Nanobody substitutions against an acidic helical target

One glutamate stands out at this site: it sits on a helix between hydrophobic neighbors, and the starting binder meets it with both an arginine and a valine. The target is a metal-binding protein from Haloferacaceae, and the sequence shown may be one domain of it. The binder is a nanobody, a single antibody domain that makes contact mainly through its three loops, CDR1, CDR2 and CDR3.

Target sequence: MKKNELVHYHALLKQVSTDFVERGIVTREEFAEYEELGISPVALRASRDQHEEAVLLLSEILSVAAGREAEERASEEPTAGESPSTDEHALTTW
Starting binder sequence: DVQLQASGGGSVQAGGSLRLSCVASQNLSIFRVIGWYRQVPGSQRERVALILGDTLSYAGSVEGRFTISRDNAKNSIYLQMNNLKPEDSAVYYCRALRRGIYWGQGTQVTVSS

Backbone model:
């Protein structure tokens, strides 16, 4: 992937991750791992490999958060009147 | 330059336990993300468990049954797999993230009913 493309993905993923932190979907502790890289998407002096490292880490943070959200939604059931005794067999198999 | 070696796979009956090990050639502190993936033939590799900084994360299908841990003195991470089910049968890979993605060799886990 070219540096220009990585810079765009880095900026997008940081913006989404920041929004998710504000909404409580990504924890501040998880986002701190990204912040510790010290790589800004607007820092044109950062190398292609530094932007790639940031993109990979943000992608992992978001993937973890997305998995938590999917599990939370499955356990909450959108229709609260449904019996919970059978819902575990749907997709959240063991 | 980073090498990961996974071991501990084998065959067990449903309800049994296995412990996987992954040894890194480098100090574990250099990895911001390290953990386990698994793959069933014909499917994509799926995340099982990982360590992100100090946060532990599990796939919903294994939460409560699997435990990831690390031993910094041995440069190793472990996956304790309890109450194994036939759907846990897969090749398990350890994976680390540092400037790039590094994969270990797979270890086969087979759970029979």
């Amino acid at each position: 992937m070219k540096k220009n493309e990585l810079v765009h993905y880095h900026a997008l993923l940081k913006q989404v991750s920041t929004d998710f932190v504000e909404r409580g979907i990504v924890t501040r502790e998880e986002f701190a791992e990204y912040e510790e890289l010290g790589i800004s998407p607007v820092a044109l002096r950062a190398s292609r490999d530094q932007h790639e490292e940031a993109v990979l880490l943000l992608s992992e943070i978001l993937s973890v958060a997305a998995g938590r959200e999917a599990e939370e939604r499955a356990s909450e059931e959108p229709t609260a009147g449904e019996s919970p005794s059978t819902d575990e067999h749907a997709l959240t198999t063991w | 330059d980073v090498q990961l070696q996974a071991s501990g796979g084998g065959s067990v009956q449903a309800g049994g336990s296995l412990r996987l090990s992954c040894v890194a050639s480098q100090n574990l502190s250099i990895f911001r993300v390290i953990g386990w993936y698994r793959q069933v033939p014909g499917s994509q590799r799926e995340r099982v468990a990982l360590i992100l900084g100090d946060t532990l994360s599990y796939a919903g299908s294994v939460e409560g049954r699997f435990t990831i841990s690390r031993d910094n003195a041995k440069n190793s991470i472990y996956l304790q797999m309890n109450n194994l089910k036939p759907e846990d049968s897969a090749v398990y890979y350890c994976r680390a993230l540092r400037r790039g993605i590094y994969w270990g060799q797979g270890t086969q886990v087979t759970v029979s009913s």

Residues are numbered sequentially along each chain. The glutamate is the target's E60. Around it lie more acids (E29, E30, E33, E36, D49, E53) and a greasy set (L56, L57, I61, V64). In the starting design, binder residue R95 forms a salt bridge with E60, V33 rests against it, R32 pairs with E33 and E36, and L50, L52 and L97 cover hydrophobic ground. Structures and outcomes alike come from computer modelling, and no experiment has tested them. Each candidate below is compared with the working design, meaning the best one so far.

1. What happens when R99, in the binder's CDR3, becomes tyrosine (R99Y)? The candidate is a poorer predicted binder, so the working design keeps R99. The arginine lies against the target's E53. The tyrosine keeps that contact and adds D49, while T55, over in CDR2, loses its touch on E30. The contacts at the position itself are no thinner than before, so they do not explain the drop.

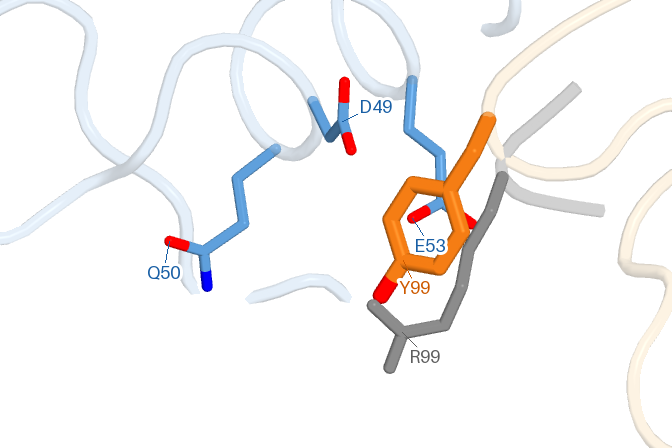
R99Y beside target residues D49, Q50 and E53, with the old side chain in gray, the new one in orange and the target's residues in blue. Here and below, any dashes link polar atoms that lie close in one sampled model; the text goes by what most predictions agree on, which may be fewer bonds.

2. Can T55, in CDR2, be traded for valine (T55V)? This candidate comes out behind in the prediction, and T55 stays. The threonine sits against the target's E30; the valine sits against E29 instead. Farther away, binder residue R47 loses its hydrogen bond to S63. Valine is about the size of threonine, so a likely reading is that it exchanges one glutamate contact for another without gaining coverage, and the lost hydrogen bond may add to the cost.

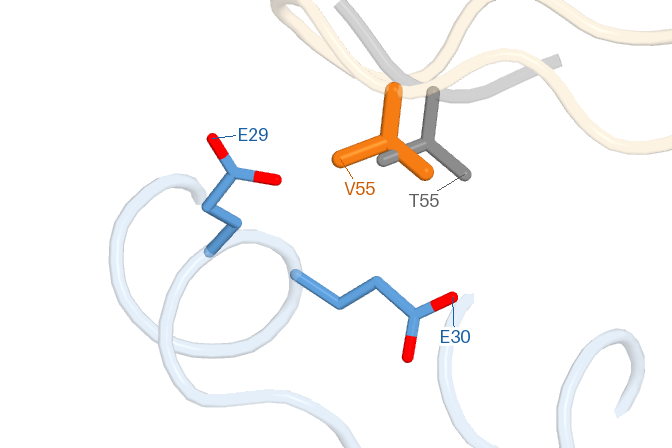
T55V beside target residues E29 and E30.

3. How does CDR2 take a lysine at position 57 (S57K)? Badly: the candidate is a far poorer predicted binder, and the serine is retained. S57 rests against the target's V64. With lysine there, the model no longer places the binder with any confidence, so no new contacts can be read. A plausible reason is that a long, charged side chain is a poor neighbor for a hydrophobic valine.

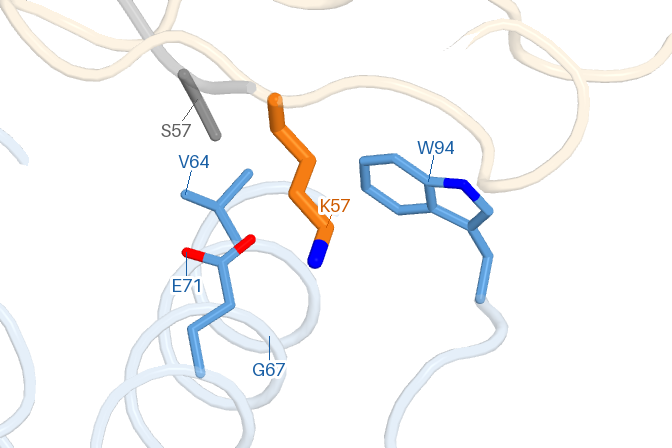
S57K beside target residues V64, G67, E71 and W94.

4. Does L52, near the middle of CDR2, tolerate asparagine (L52N)? It comes out far behind in the prediction, and the leucine stays. L52 lies against the target's E30 and I61. The asparagine version has no reliably predicted placement on the target, which leaves nothing to compare contact by contact. The likely problem is polarity: an amide offers I61 much less than a greasy leucine does.

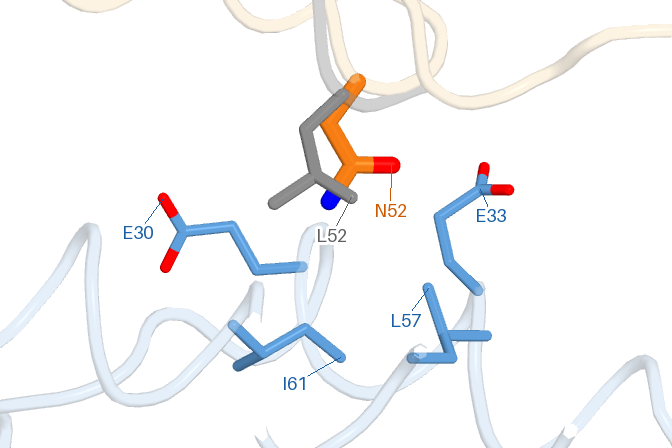
L52N, laid onto the earlier design's pose, beside target residues E30, E33, L57 and I61.

5. What if T55 becomes isoleucine rather than valine (T55I)? This candidate is a better predicted binder, and T55I is carried into the working design. Where the threonine met only E30, the isoleucine meets both E29 and E30. Nearby, L52 shifts from E30 to E33, and the backbone of D54 now hydrogen-bonds to E33, although D54's own negative charge sits close to that glutamate. S57 lets go of V64, and L97 lets go of L57. The larger hydrophobic side chain probably helps by covering the carbon-rich parts of two glutamates at once.

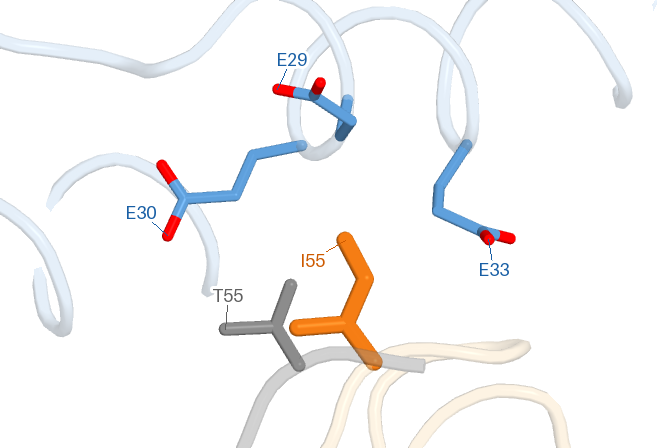
T55I beside target residues E29, E30 and E33.

6. With I55 in place, can R99 in CDR3 become histidine (R99H)? The prediction barely moves: the candidate ranks about level with the working design, which keeps its arginine. In this background R99 touches D49 and E53 and also forms a salt bridge with E53. The histidine keeps both contacts but not the salt bridge. That suggests this particular charge pairing contributes little to the predicted binding.

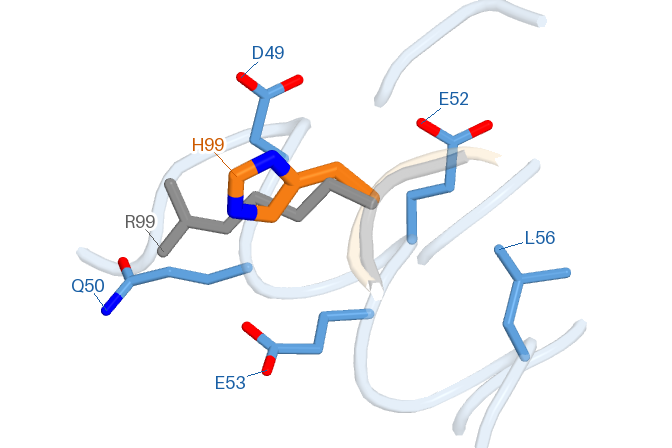
R99H beside target residues D49, Q50, E52, E53 and L56.

7. What does reversing the charge at position 54, in CDR2, do (D54K)? The candidate comes out ahead in the prediction, and D54K joins the working design. The aspartate had placed a negative charge near the target's E33, even as its backbone hydrogen-bonded to that residue. The lysine keeps the backbone hydrogen bond and adds a salt bridge with E36. The simplest inference is electrostatic: a positive side chain suits this cluster of glutamates, and a negative one does not.

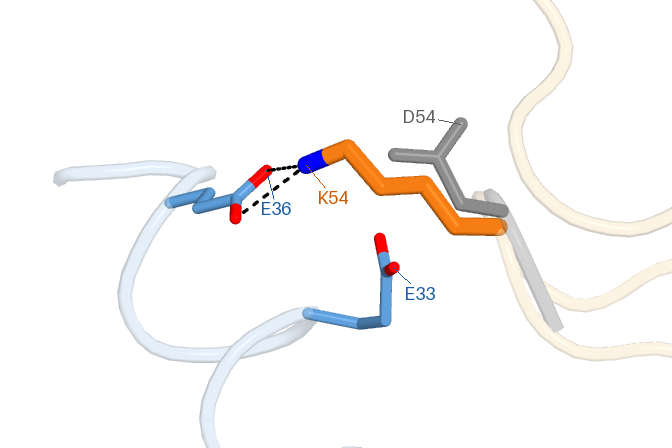
D54K beside target residues E33 and E36.

8. Is there room for a lysine at G100, in CDR3 (G100K)? The candidate is a far poorer predicted binder, and the glycine remains. G100 has only a marginal contact with the target's L56, and the lysine does no better. The losses lie elsewhere: L50 leaves E60, L52 leaves L57, and R98 leaves E53. Lysine's bulk and charge beside a leucine may disturb how the loops settle, though the contacts show only the losses and not their cause.

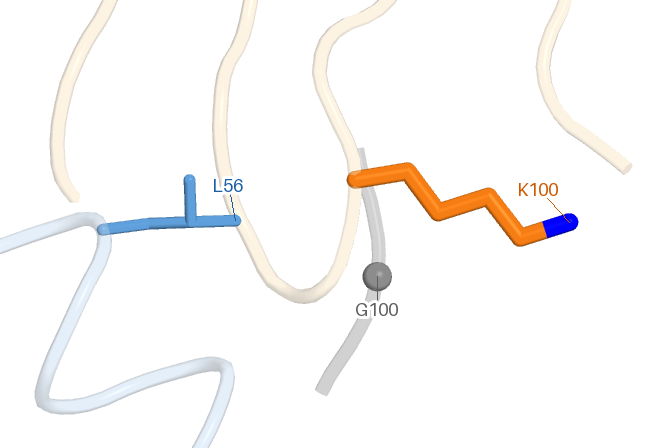
G100K beside target residue L56.

9. Can V33, in CDR1, shrink to alanine (V33A)? It comes out far behind in the prediction, so V33 stays. Both side chains rest against the target's E60, so the local contact survives in name. Around it, though, R32 gives up its salt bridges with E33 and E36 for one with E53, and L52 loses E33, while L97 gains L57. A smaller side chain fills less space against E60, which may be what lets its neighbor R32 settle elsewhere.

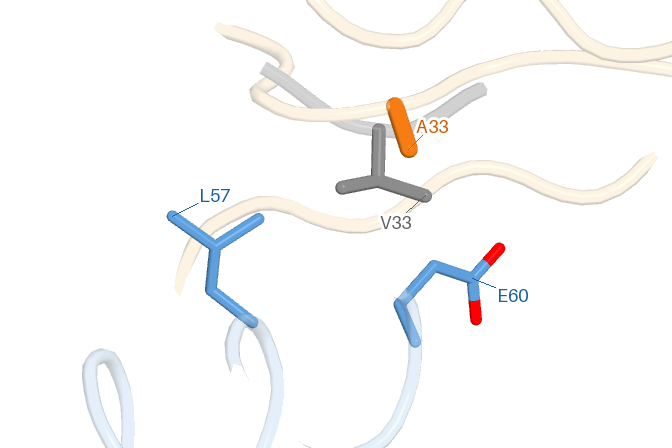
V33A beside target residues L57 and E60.

10. What if the isoleucine at position 55, in CDR2, gives way to serine (I55S)? The candidate is a far poorer predicted binder, and I55 is kept. The isoleucine covers E29 and E30, whereas the serine has only slight contact with either. L52 picks up E30, but L50 loses E60, L52 loses L57, and the backbone hydrogen bond from K54 to E33 disappears. Serine is probably too small and too polar to provide the cover that isoleucine gives.

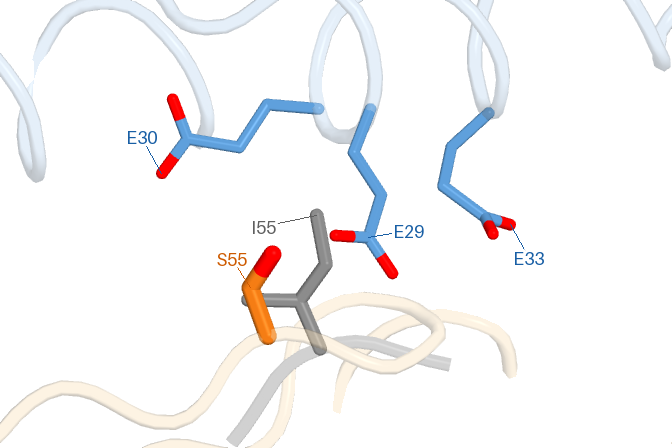
I55S beside target residues E29, E30 and E33.

11. With so many glutamates about, could L52 in CDR2 become arginine (L52R)? This one comes out far behind in the prediction, and the leucine stays. L52 touches E33, L57 and I61 in the working design. With arginine, the model again fails to settle the binder on the target convincingly. Acids nearby do not seem to be enough: the position also faces L57 and I61, where a charged group is likely to be unwelcome.

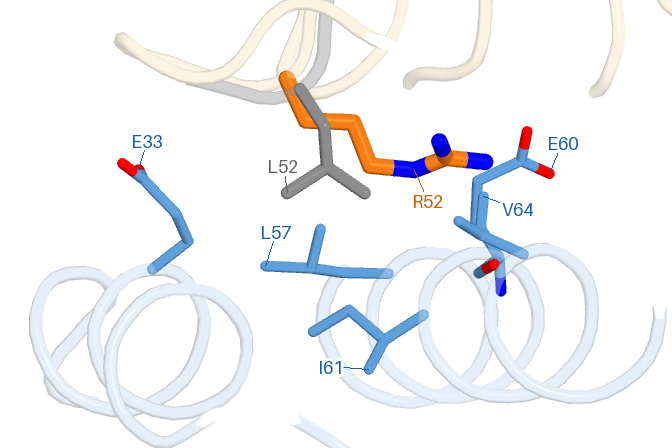
L52R, laid onto the earlier design's pose, beside target residues E33, L57, E60, I61 and V64.

12. How does a valine fare at position 57, in CDR2 (S57V)? The candidate is a better predicted binder, and S57V is carried forward. The serine had only a faint contact with the target's V64, while the valine lies firmly against it. R47 also gains a hydrogen bond to the backbone of S63, although L52 loses E33 and L57. Like probably suits like here: a compact hydrophobic side chain meets a hydrophobic partner.

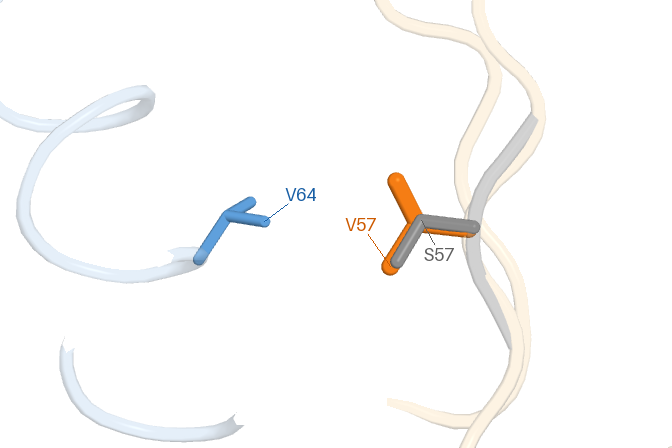
S57V beside target residue V64.

13. Can R95, the CDR3 arginine that faces E60, be replaced by phenylalanine (R95F)? The candidate comes out far behind in the prediction, and R95 stays. The arginine's salt bridge with E60 becomes simple contact from the aromatic ring. R47 moves in to form its own salt bridge with E60, and L52 regains E33, but R98 loses both its contact and its salt bridge with E53. A neutral ring cannot answer E60's charge, and R47's help does not appear to make up for that.

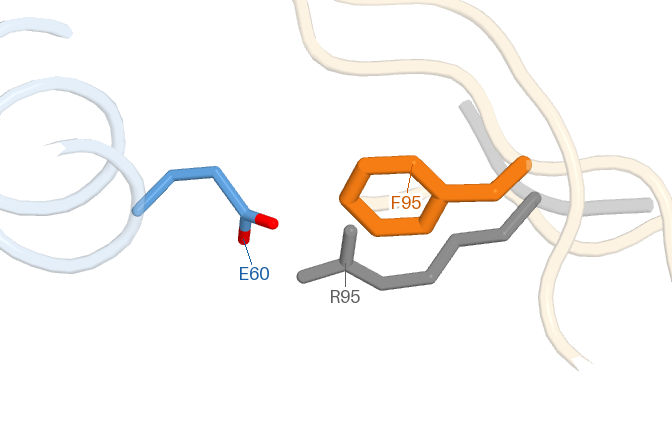
R95F beside target residue E60.

14. Would an aromatic side chain at G53, in CDR2, find something to hold (G53F)? It does find a contact, yet the candidate is a far poorer predicted binder, and the glycine is kept. G53 has little to do with the target's E33; the phenylalanine lies against it. R32 gains L37 but loses L57, L52 loses I61, and K54's backbone hydrogen bond to E33 is gone. The bulky ring may crowd its neighbors out of better positions.

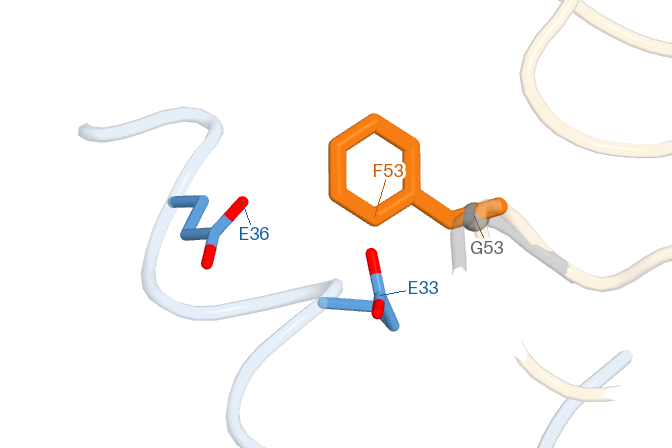
G53F beside target residues E33 and E36.

15. How little can position 99, in CDR3, get by with (R99S)? The outcome is essentially unchanged: this candidate is neither ahead nor behind by any clear margin, and the working design keeps R99. The arginine touches D49 and E53 and forms a salt bridge with E53; the serine touches only D49. Losing a charge and a contact at so little predicted cost suggests that the arginine's side chain does little work here.

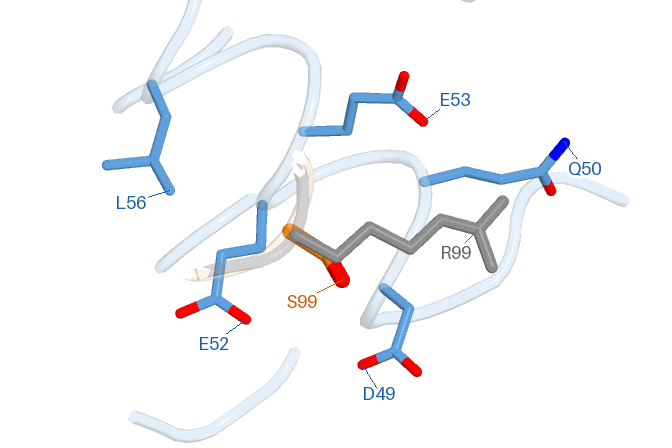
R99S beside target residues D49, Q50, E52, E53 and L56.

16. Does I101, near the end of CDR3, do better as tyrosine (I101Y)? The candidate is a poorer predicted binder, and the isoleucine stays. I101 has no steady contact with the target in the working design. The tyrosine settles against L56, and L97 gains E60. On paper the interface grows, so the contacts do not explain the poorer result.

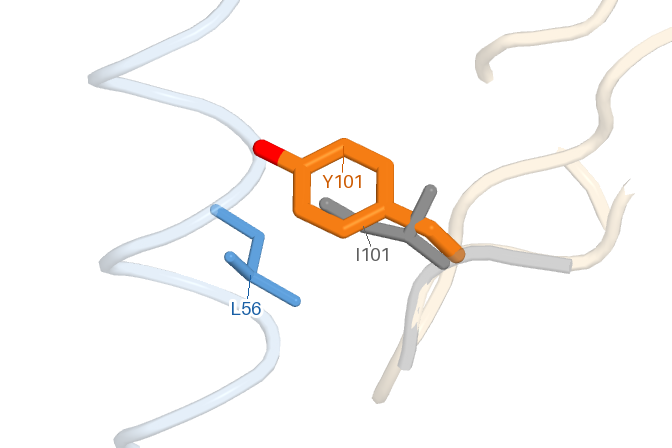
I101Y beside target residue L56.

The overall best is therefore the starting design with three substitutions, T55I, D54K and S57V, all in CDR2. It is a far better predicted binder than the start, and its modelled placement on the target is confident.

Final binder sequence: DVQLQASGGGSVQAGGSLRLSCVASQNLSIFRVIGWYRQVPGSQRERVALILGKILVYAGSVEGRFTISRDNAKNSIYLQMNNLKPEDSAVYYCRALRRGIYWGQGTQVTVSS

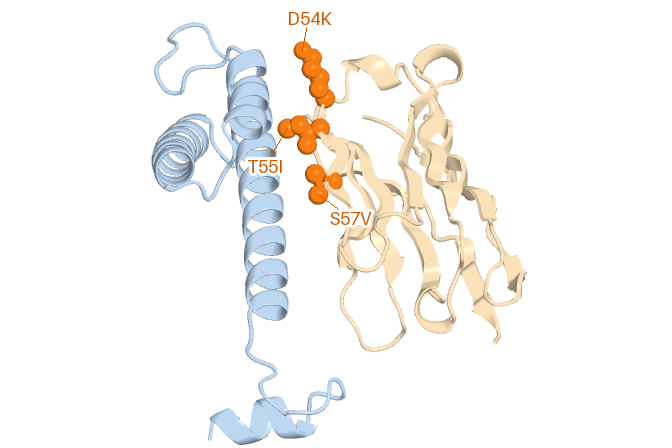
The whole final complex, with the target in pale blue, the binder in pale orange and the side chains that differ from the start as orange spheres.

What does this target want from a binder? The predictions favor positive charge where it meets the acids, and compact hydrophobic side chains where the surface turns greasy. At position 95, arginine pairs with E60, and the one neutral replacement tried is far worse. At 54, lysine suits the E33 and E36 cluster better than aspartate. R32 and R98 also form salt bridges with target glutamates in the final model, but neither was varied, so their worth is untested.

Position 52 calls for a hydrophobic side chain: leucine holds up, while asparagine and arginine both fail badly. Position 57 favors valine against V64 over serine, and lysine is a poor choice. Position 55 rewards size as well as greasiness, since isoleucine beats threonine while valine and serine fall short in the designs where they were tried. At 33, valine is favored over the smaller alanine.

Some cautions follow. The glycines at 53 and 100 are best left alone, at least as far as phenylalanine and lysine go. Position 99 is forgiving of histidine and serine, but tyrosine did worse in the starting design, for reasons the contacts do not show. Tyrosine at 101 is a reminder that an added contact is not always an added advantage. Above all, the predictions advise against placing a charge on the hydrophobic patch simply because glutamates are close by.